The target, a four-helix bundle protein from the Microgenomates group: MTNMNTFRFRKFKVYQDSLKFRKEIRYLIDTYFPKKELYLLSDQLLRATNSVILNIAEGTDRSTDKDFANFLNKSQTSINEIVSCFDIALVDNYISEKVHDDYLFKAIHLVDQLTAFRNKLLKFPSK

The starting design, a 75-residue minibinder: DLEEALRALRAVDRALARGASAAEIVASPEVQRFFDADSLDRLREFADYSKGASASSISLVFSRFIARAVRRRQQ

The two are predicted to dock like this:
């Protein structure tokens, strides 16, 4: 029988949205990124995307809320890497300004969720 | 043109200080007058997508679009 708190990170909206974001980033790569980037920009973008997801999960059951907040900050810094990859794709003309806007808006949504979650942990710690 | 951009920026900042949402800012007369139809459509998409966007995020997006509009007008 599973404890109600077992894998509780799966119920977090930001975790669910980060999984959806990864699917959207896979579509971005598959549609717009050239094959020469497969082990370069594409690989780096996917690794940063995975790090957003995995840091939420890893932080969830850390011994203190401060440590959890630090893992959420790692997720946030991974989104900075993702946006940098979007900027590179724009500069190299793989994606249009419109596509860049679309994905930037998605990244901003996750940053706002992570920031709100982290602020709540630091303001109202339970441990 | 630069003066118009600064007026748009100040209008956005004042609206954010009042707690306005992205949707409310897009609908404001100053923003409607400043941006072309395509930019307004994109800003509406942002507002719909991110209804809970922070003031910092709203400011970032509008500043980006204002800067873009200025660049295009100077070409």
């Amino acid at each position: 029988m599973t404890n109600m708190n077992t894998f509780r990170f799966r119920k977090f909206k930001v975790y669910q949205d980060s999984l959806k974001f990864r699917k959207e980033i896979r579509y971005l790569i598959d549609t717009y990124f050239p094959k020469k980037e497969l082990y370069l920009l594409s690989d780096q973008l996917l690794r940063a995307t995975n790090s957003v997801i995995l840091n939420i999960a890893e932080g969830t059951d850390r011994s203190t809320d401060k440590d959890f907040a630090n893992f959420l900050n790692k997720s946030q810094t991974s989104i900075n890497e993702i946006v940098s990859c979007f900027d590179i794709a724009l500069v190299d003309n793989y994606i249009s300004e419109k596509v860049h806007d679309d994905y930037l808006f998605k990244a901003i949504h996750l940053v706002d969720q992570l920031t709100a979650f982290r602020n709540k942990l630091l303001k109202f710690p339970s441990k | 043109d630069l003066e118009e951009a600064l007026r748009a920026l100040r209008a956005v900042d004042r609206a954010l200080a009042r707690g306005a949402s992205a949707a409310e800012i897009v609908a404001s007369p100053e923003v409607q007058r400043f941006f072309d139809a395509d930019s307004l459509d994109r800003l509406r998409e942002f507002a719909d997508y991110s209804k809970g966007a922070s003031a910092s995020s709203i400011s970032l997006v509008f500043s980006r679009f204002i800067a873009r509009a200025v660049r295009r007008r100077q070409q």

The site was a helical face of the target, with Phe105 and Ile108 in the middle, Glu97, Lys98, Asp101 and Asp102 at one end, and His109 and Asp112 at the other. The binder met it with helices 4 and 5 and the loop between them. All structures and outcomes here are model-based predictions, untested by experiment.

## Trial 1: Phe46, Ser57 and Phe65

The starting design received Phe46→Tyr/Ser57→Ala/Phe65→Ser. Both phenylalanines had rested against target Phe105, with Phe65 also reaching target Asp101, while Ser57 hydrogen-bonded to target Asp112. Put simply, the replacements were predicted to make the binder stick far less tightly. No reliable pose emerged. Losing the ring at 65 may have opened a gap, but its effect was not isolated.

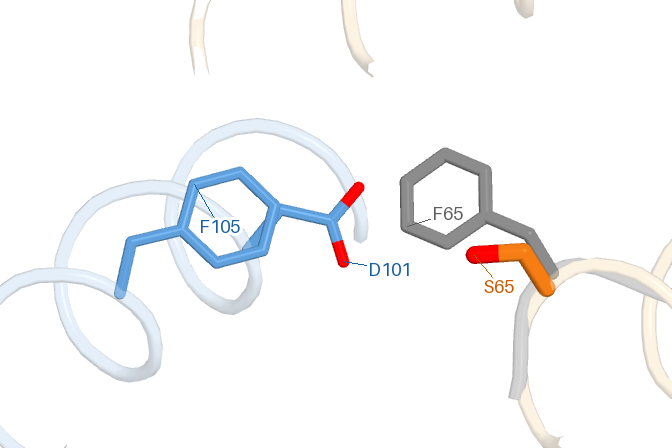
Phe65→Ser laid onto the earlier pose, with the old side chain gray, the new one orange, and target Asp101 and Phe105 blue. The close-ups each come from a single predicted structure, whose polar contacts are dashed; only those that persist from model to model count as bonds in the text.

## Trial 2: Arg42

Arg42→Met replaced a helix 4 residue that formed salt bridges with target Asp101 and Asp102, lay against target Lys98 and hydrogen-bonded to its backbone. With methionine, the modelled binder held the target much less firmly and could not be placed with confidence. Methionine is long but neutral, so the arginine's charge and hydrogen bonding probably mattered at this acidic patch.

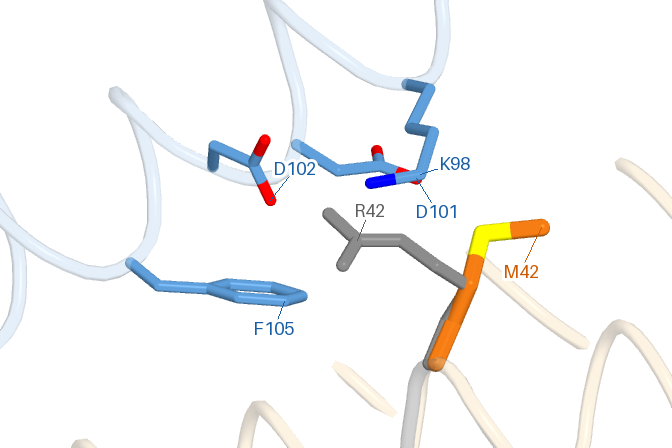
Arg42→Met laid onto the earlier pose, beside target Lys98, Asp101 and Asp102.

## Trial 3: Ser57, Val61 and Arg64

Ser57→Arg/Val61→Ile/Arg64→Lys altered helix 5. Ser57 had bonded to target Asp112, Val61 touched target Phe105, and Arg64 engaged target His100, Asp101 and Leu104. For this variant, predicted binding deteriorated sharply. There was no dependable pose to inspect, though crowding by the larger side chains at 57 and 61 was one possible cause.

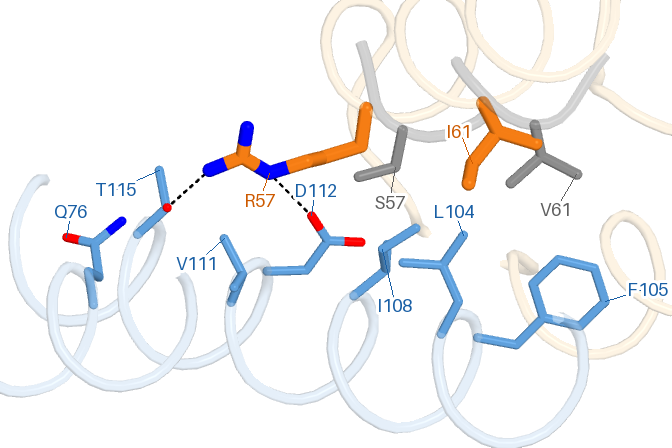
Ser57→Arg/Val61→Ile near target Leu104, Phe105, Ile108 and Asp112.

## Trial 4: Phe46, Val61 and Arg68

Phe46→Trp/Val61→Leu/Arg68→Glu changed two neighbours of target Phe105 and a helix 5 arginine paired with target Glu97 and Asp101. Against the running best, computed binding was far weaker. The pose was uncertain. Glutamate would plausibly repel those acids, and the bulkier hydrophobic residues may also have fitted poorly.

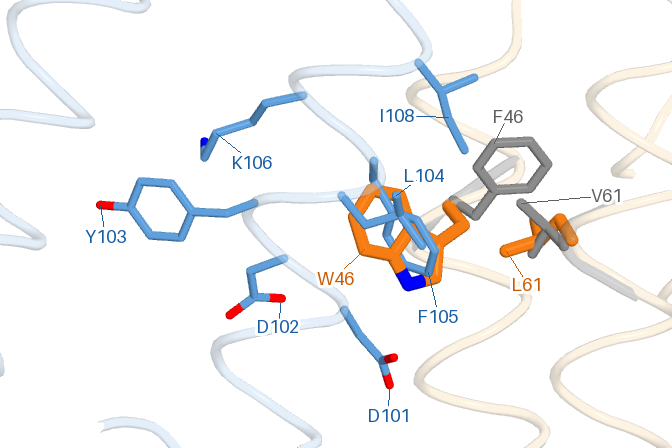
Phe46→Trp/Val61→Leu laid onto the earlier pose, around target Phe105 and Ile108.

## Trial 5: Asp13

Asp13→Glu lengthened a helix 1 side chain with no lasting target contact. In short, the binder was predicted to stick about as before. The glutamate kept the charge and also stayed clear of the target, which probably explained the indifference. It was not kept.

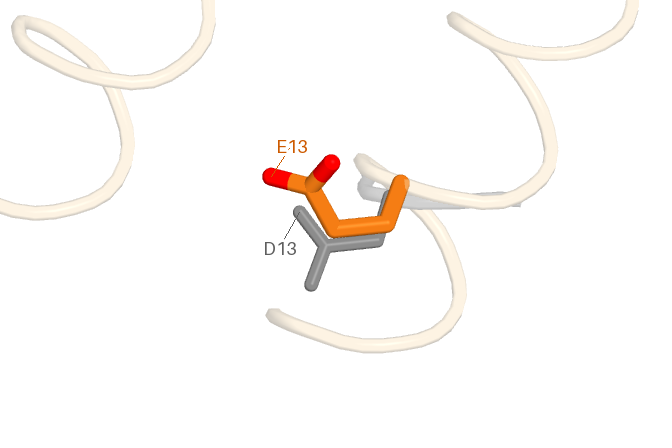
Asp13→Glu, with no target residue close enough to draw.

## Trial 6: Arg42, Ser54 and Arg72

Arg42→Glu/Ser54→Thr/Arg72→Met involved both ends of the interface. Arg42 had paired with target Asp101 and Asp102, and Arg72 with target Glu97, while Ser54 in the loop hydrogen-bonded to target Asp112. With these replacements, the modelled binder held on much less firmly, without a convincing pose. Reversing one positive charge and removing another likely suited the acidic patch badly; the threonine's share was unknown.

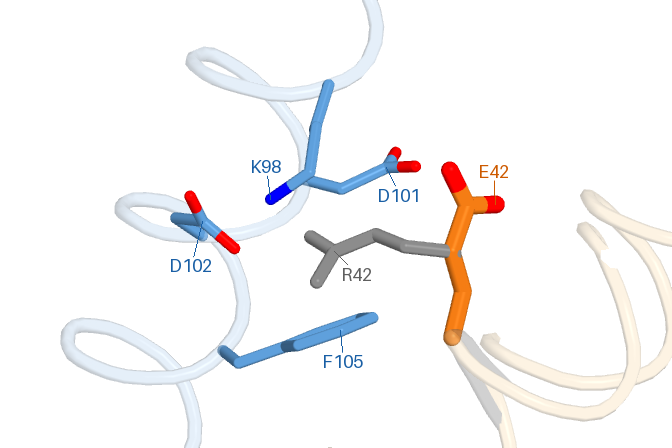
Arg42→Glu laid onto the earlier pose, beside target Lys98, Asp101 and Asp102.

## Trial 7: Arg42 and Ser57

Arg42→Gly/Ser57→Ala replaced the arginine facing target Asp101 and Asp102 and a serine bonded to target Asp112. For this pair, predicted binding deteriorated greatly, and no trustworthy pose remained. Glycine offers no salt bridge and tends to loosen helices, either of which could have contributed, as could the missing hydroxyl.

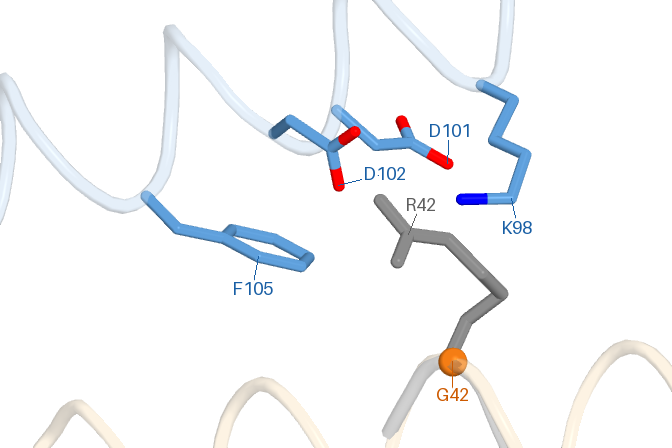
Arg42→Gly laid onto the earlier pose, beside target Lys98, Asp101 and Asp102.

## Trial 8: Phe46

Phe46→Tyr alone added a hydroxyl to the helix 4 ring lying against target Phe105. Compared with the running best, predicted binding was weaker. The tyrosine still met Phe105, so the contacts did not explain the loss; partly burying a polar group may have carried a cost.

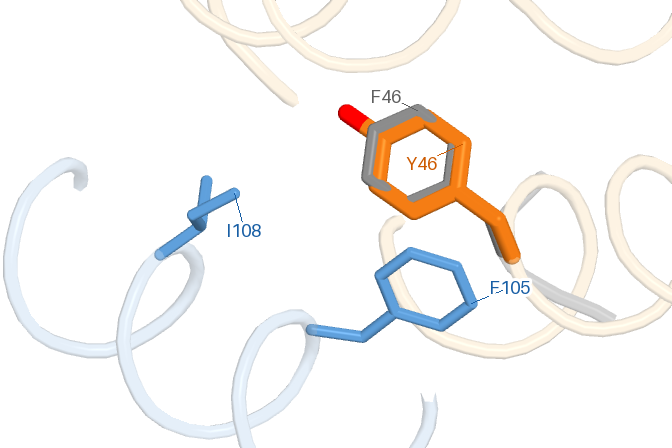
Phe46→Tyr beside target Phe105 and Ile108.

## Trial 9: Leu60

Leu60→Arg put a charge on helix 5 where leucine had only grazed target Ile108. Put simply, the binder was expected to stick less tightly. The arginine merely brushed target Val111, while binder Arg64 gained a salt bridge to target Asp87 and binder Arg68 settled against target Glu97. A charged group was probably a poor match for the hydrophobic surface near position 60.

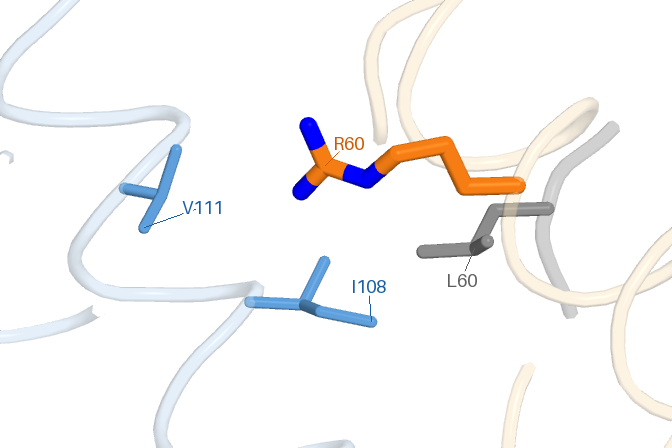
Leu60→Arg beside target Ile108 and Val111.

## Trial 10: Arg68

Arg68→Asn replaced the helix 5 residue bridging target Glu97 and Asp101. With asparagine, the modelled binder held the target far less firmly, and its placement became uncertain. A short, neutral amide presumably could not stand in for a long cation spanning both acids.

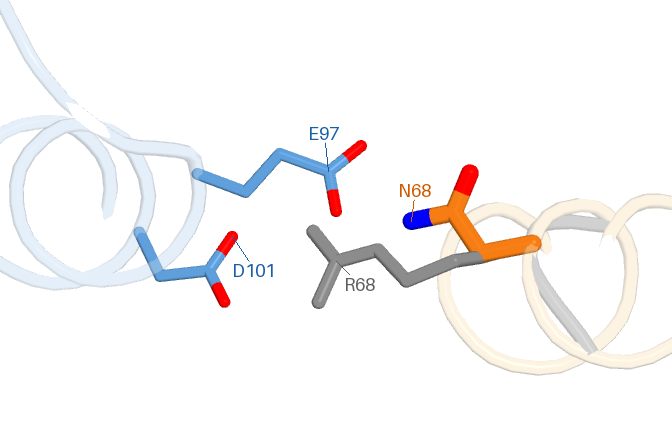
Arg68→Asn laid onto the earlier pose, beside target Glu97 and Asp101.

## Trial 11: Phe46 and Ser57

Phe46→Tyr/Ser57→Ala, still on the starting design, changed a ring touching target Phe105 and a hydrogen-bond partner of target Asp112. For this variant, computed binding deteriorated steeply, leaving no reliable pose. The loss exceeded that with tyrosine alone, suggesting that the serine hydroxyl was useful in this background.

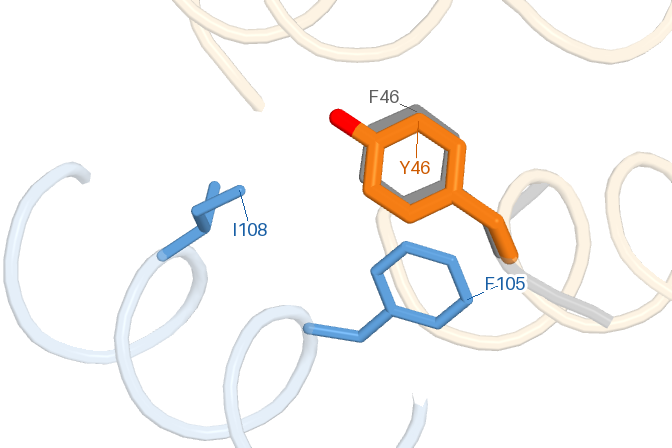
Phe46→Tyr laid onto the earlier pose, beside target Phe105 and Ile108.

## Trial 12: Phe46, Lys51 and Arg64

Next came Phe46→Tyr/Lys51→Pro/Arg64→Val. Phe46 had touched target Phe105, and Lys51 in the loop had no steady partner. Arg64 had a hydrogen bond to target His100, a salt bridge to target Asp101 and contact with target Leu104. Against the running best, predicted binding was stronger, and all three replacements were carried forward.

Tyr46 stayed on target Phe105, while neither Pro51 nor Val64 made lasting contact. Elsewhere in the binder, Ser50 gained a hydrogen bond to target His109, Leu60 and Arg68 settled against target Ile108 and Glu97 respectively, and Phe65 left target Asp101. Since tyrosine alone had hurt, the gain likely required proline, valine or both, perhaps through a stiffer loop or a reseated helix 5.

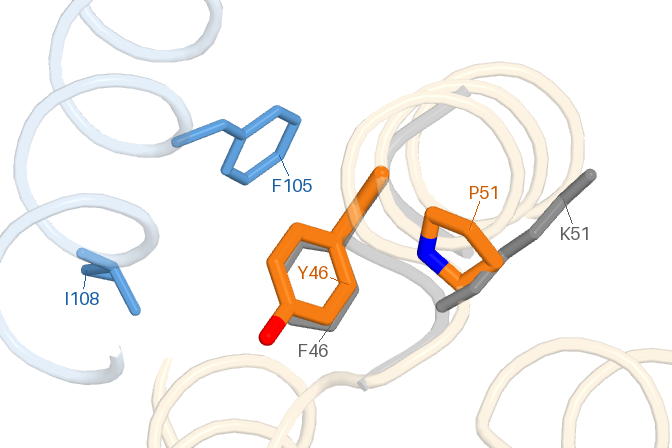
Phe46→Tyr/Lys51→Pro with target Phe105 and Ile108.

## Trial 13: Tyr46 and Ala53

Tyr46→Arg/Ala53→Ser changed the ring on target Phe105 and a loop residue that skimmed target Asp112. In plain terms, the binder was predicted to stick much less tightly. No clear pose emerged. Lost aromatic packing seemed the likelier cause, although the serine was not tested separately.

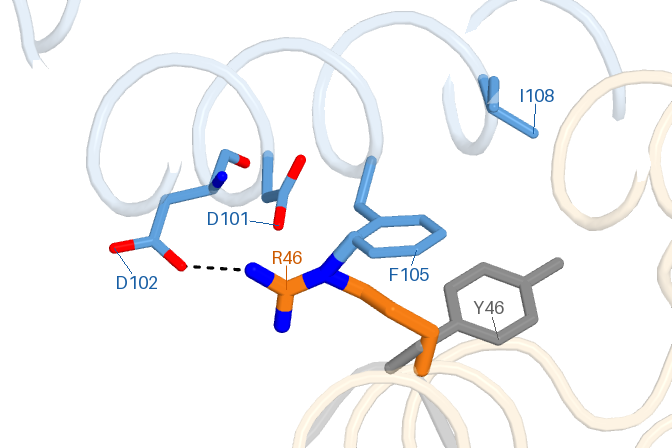
Tyr46→Arg near target Asp101, Asp102, Phe105 and Ile108.

## Trial 14: Arg42 and Glu45

Arg42→Trp/Glu45→Trp replaced helix 4 residues that by then formed salt bridges with target Asp101 and Lys98, respectively. With two tryptophans, the modelled binder held on far less firmly and had no dependable pose. Large neutral rings probably could not satisfy this charged surface.

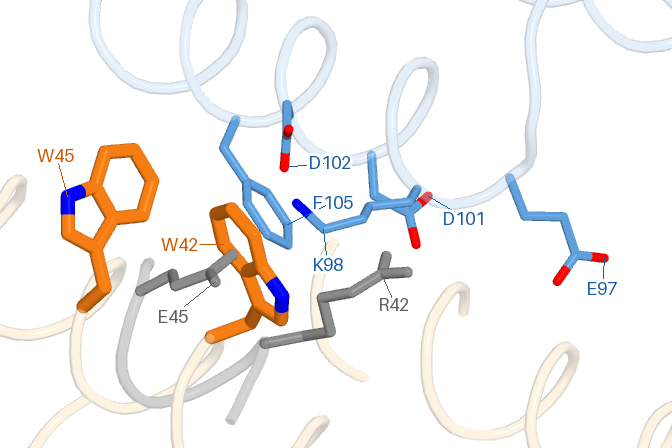
Arg42→Trp/Glu45→Trp near target Lys98, Asp101 and Asp102.

## Trial 15: Ser57

Ser57→Ala alone removed the helix 5 hydroxyl bonded to target Asp112. For this variant, predicted binding improved, and it became the running best. Alanine sat against Asp112, and binder Phe65 regained contact with target Asp101. A small, helix-favoring residue may have allowed a closer fit. Its apparent cost in trial 11 suggested that the benefit depended on Pro51, Val64 or both.

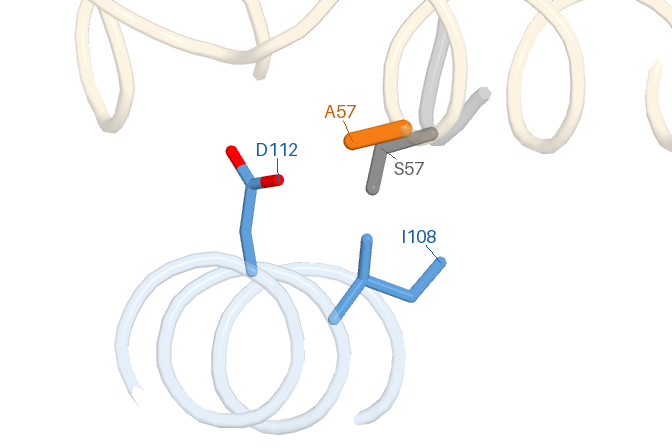
Ser57→Ala beside target Ile108 and Asp112.

## Trial 16: Ser50 and Leu60

Ser50→Ala/Leu60→Gln changed the loop serine hydrogen-bonded to target His109 and the leucine resting on target Ile108. Relative to the running best, computed binding was weaker. Alanine still touched His109 without the hydrogen bond, glutamine scarcely reached Ile108, and binder Phe65 again left target Asp101. Either the polar or the hydrophobic loss could have been responsible.

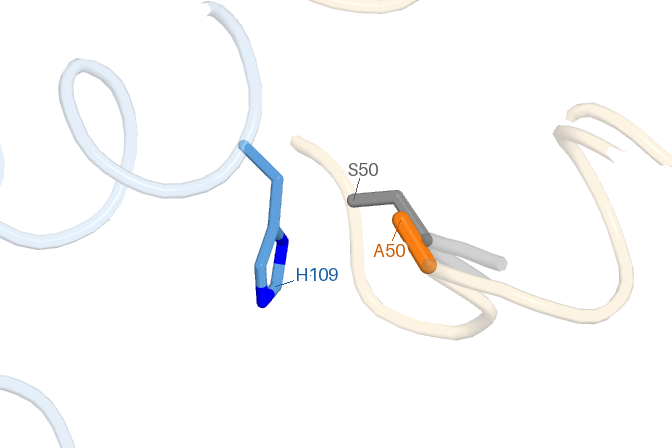
Ser50→Ala beside target His109.

## Trial 17: Arg42, Tyr46 and Ser50

Arg42→Leu/Tyr46→Met/Ser50→His replaced partners of target Asp101, Phe105 and His109, respectively. Put simply, the binder was expected to stick far less tightly. It could not be placed reliably. A salt bridge, an aromatic ring and a small hydroxyl went together, and any of those losses might have mattered.

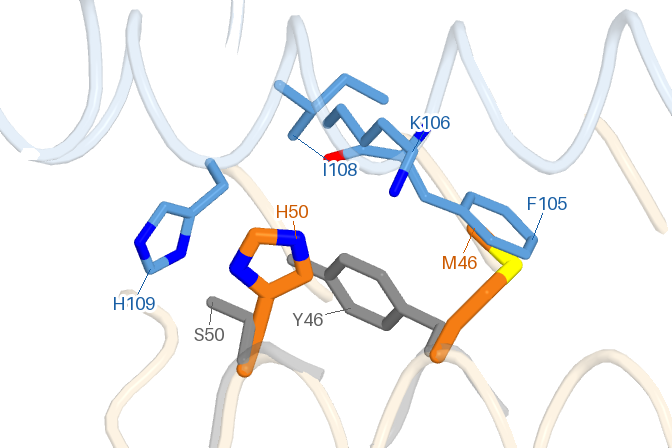
Tyr46→Met/Ser50→His laid onto the earlier pose, near target Phe105 and His109.

## Trial 18: Leu2 and Ala22

Leu2→Ser/Ala22→Met altered helices 1 and 2, at positions without steady target contact. With this pair, the modelled binder held the target more firmly, and both were kept. Neither new residue engaged the target, so the contacts offered no explanation; an effect on the binder's own fold was possible.

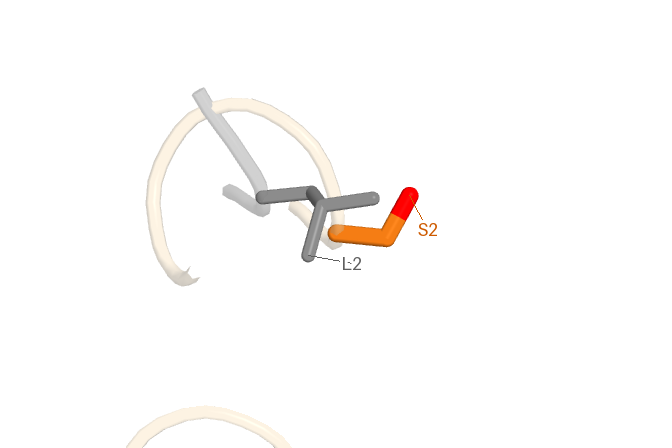
Leu2→Ser, with no target residue close enough to draw.

## What the target wanted

The overall best design came from trial 18 and carried Leu2→Ser/Ala22→Met/Phe46→Tyr/Lys51→Pro/Ser57→Ala/Arg64→Val. Its predicted binding was far better than the starting design's, with a confidently modelled interface.

Its sequence: DSEEALRALRAVDRALARGASMAEIVASPEVQRFFDADSLDRLREYADYSPGASASAISLVFSVFIARAVRRRQQ

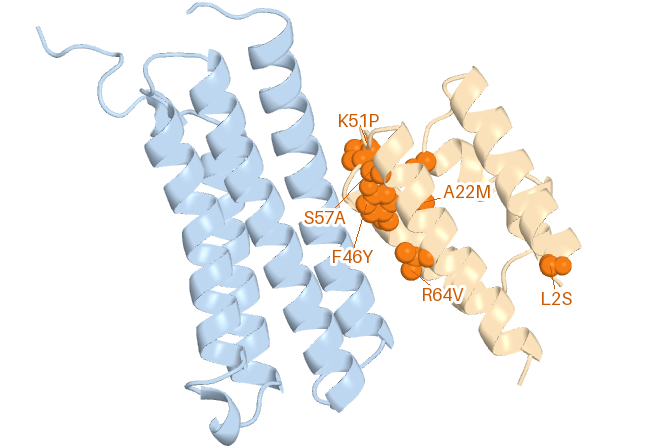
The final complex, with the target pale blue, the binder pale orange and side chains that differ from the start as orange spheres.

The predictions favored long, positive side chains at the acidic end: binder Arg42 facing target Asp101, Arg68 spanning target Glu97 and Asp101, and Arg72 facing target Glu97. Single replacements supported 42 and 68 most directly. Beside them, binder Glu45 complemented target Lys98.

In the middle, they favored aromatic rings at binder positions 46 and 65 and a compact Val61 around target Phe105, with hydrophobic Leu60 on target Ile108. Tyrosine at 46 was retained but never shown to beat phenylalanine. Farther along, binder Tyr49 lay against target Lys106 and His109, and the small hydroxyls of binder Ser50 and Ser54 bonded to target His109 and Asp112. Alanine at binder position 57 was favored only once Pro51 and Val64 were present.

The predictions argued against neutral or acidic residues at binder positions 42 and 68, polar residues at 60, and giving up the rings at 46 and 65, although several of those changes were seen only in combination.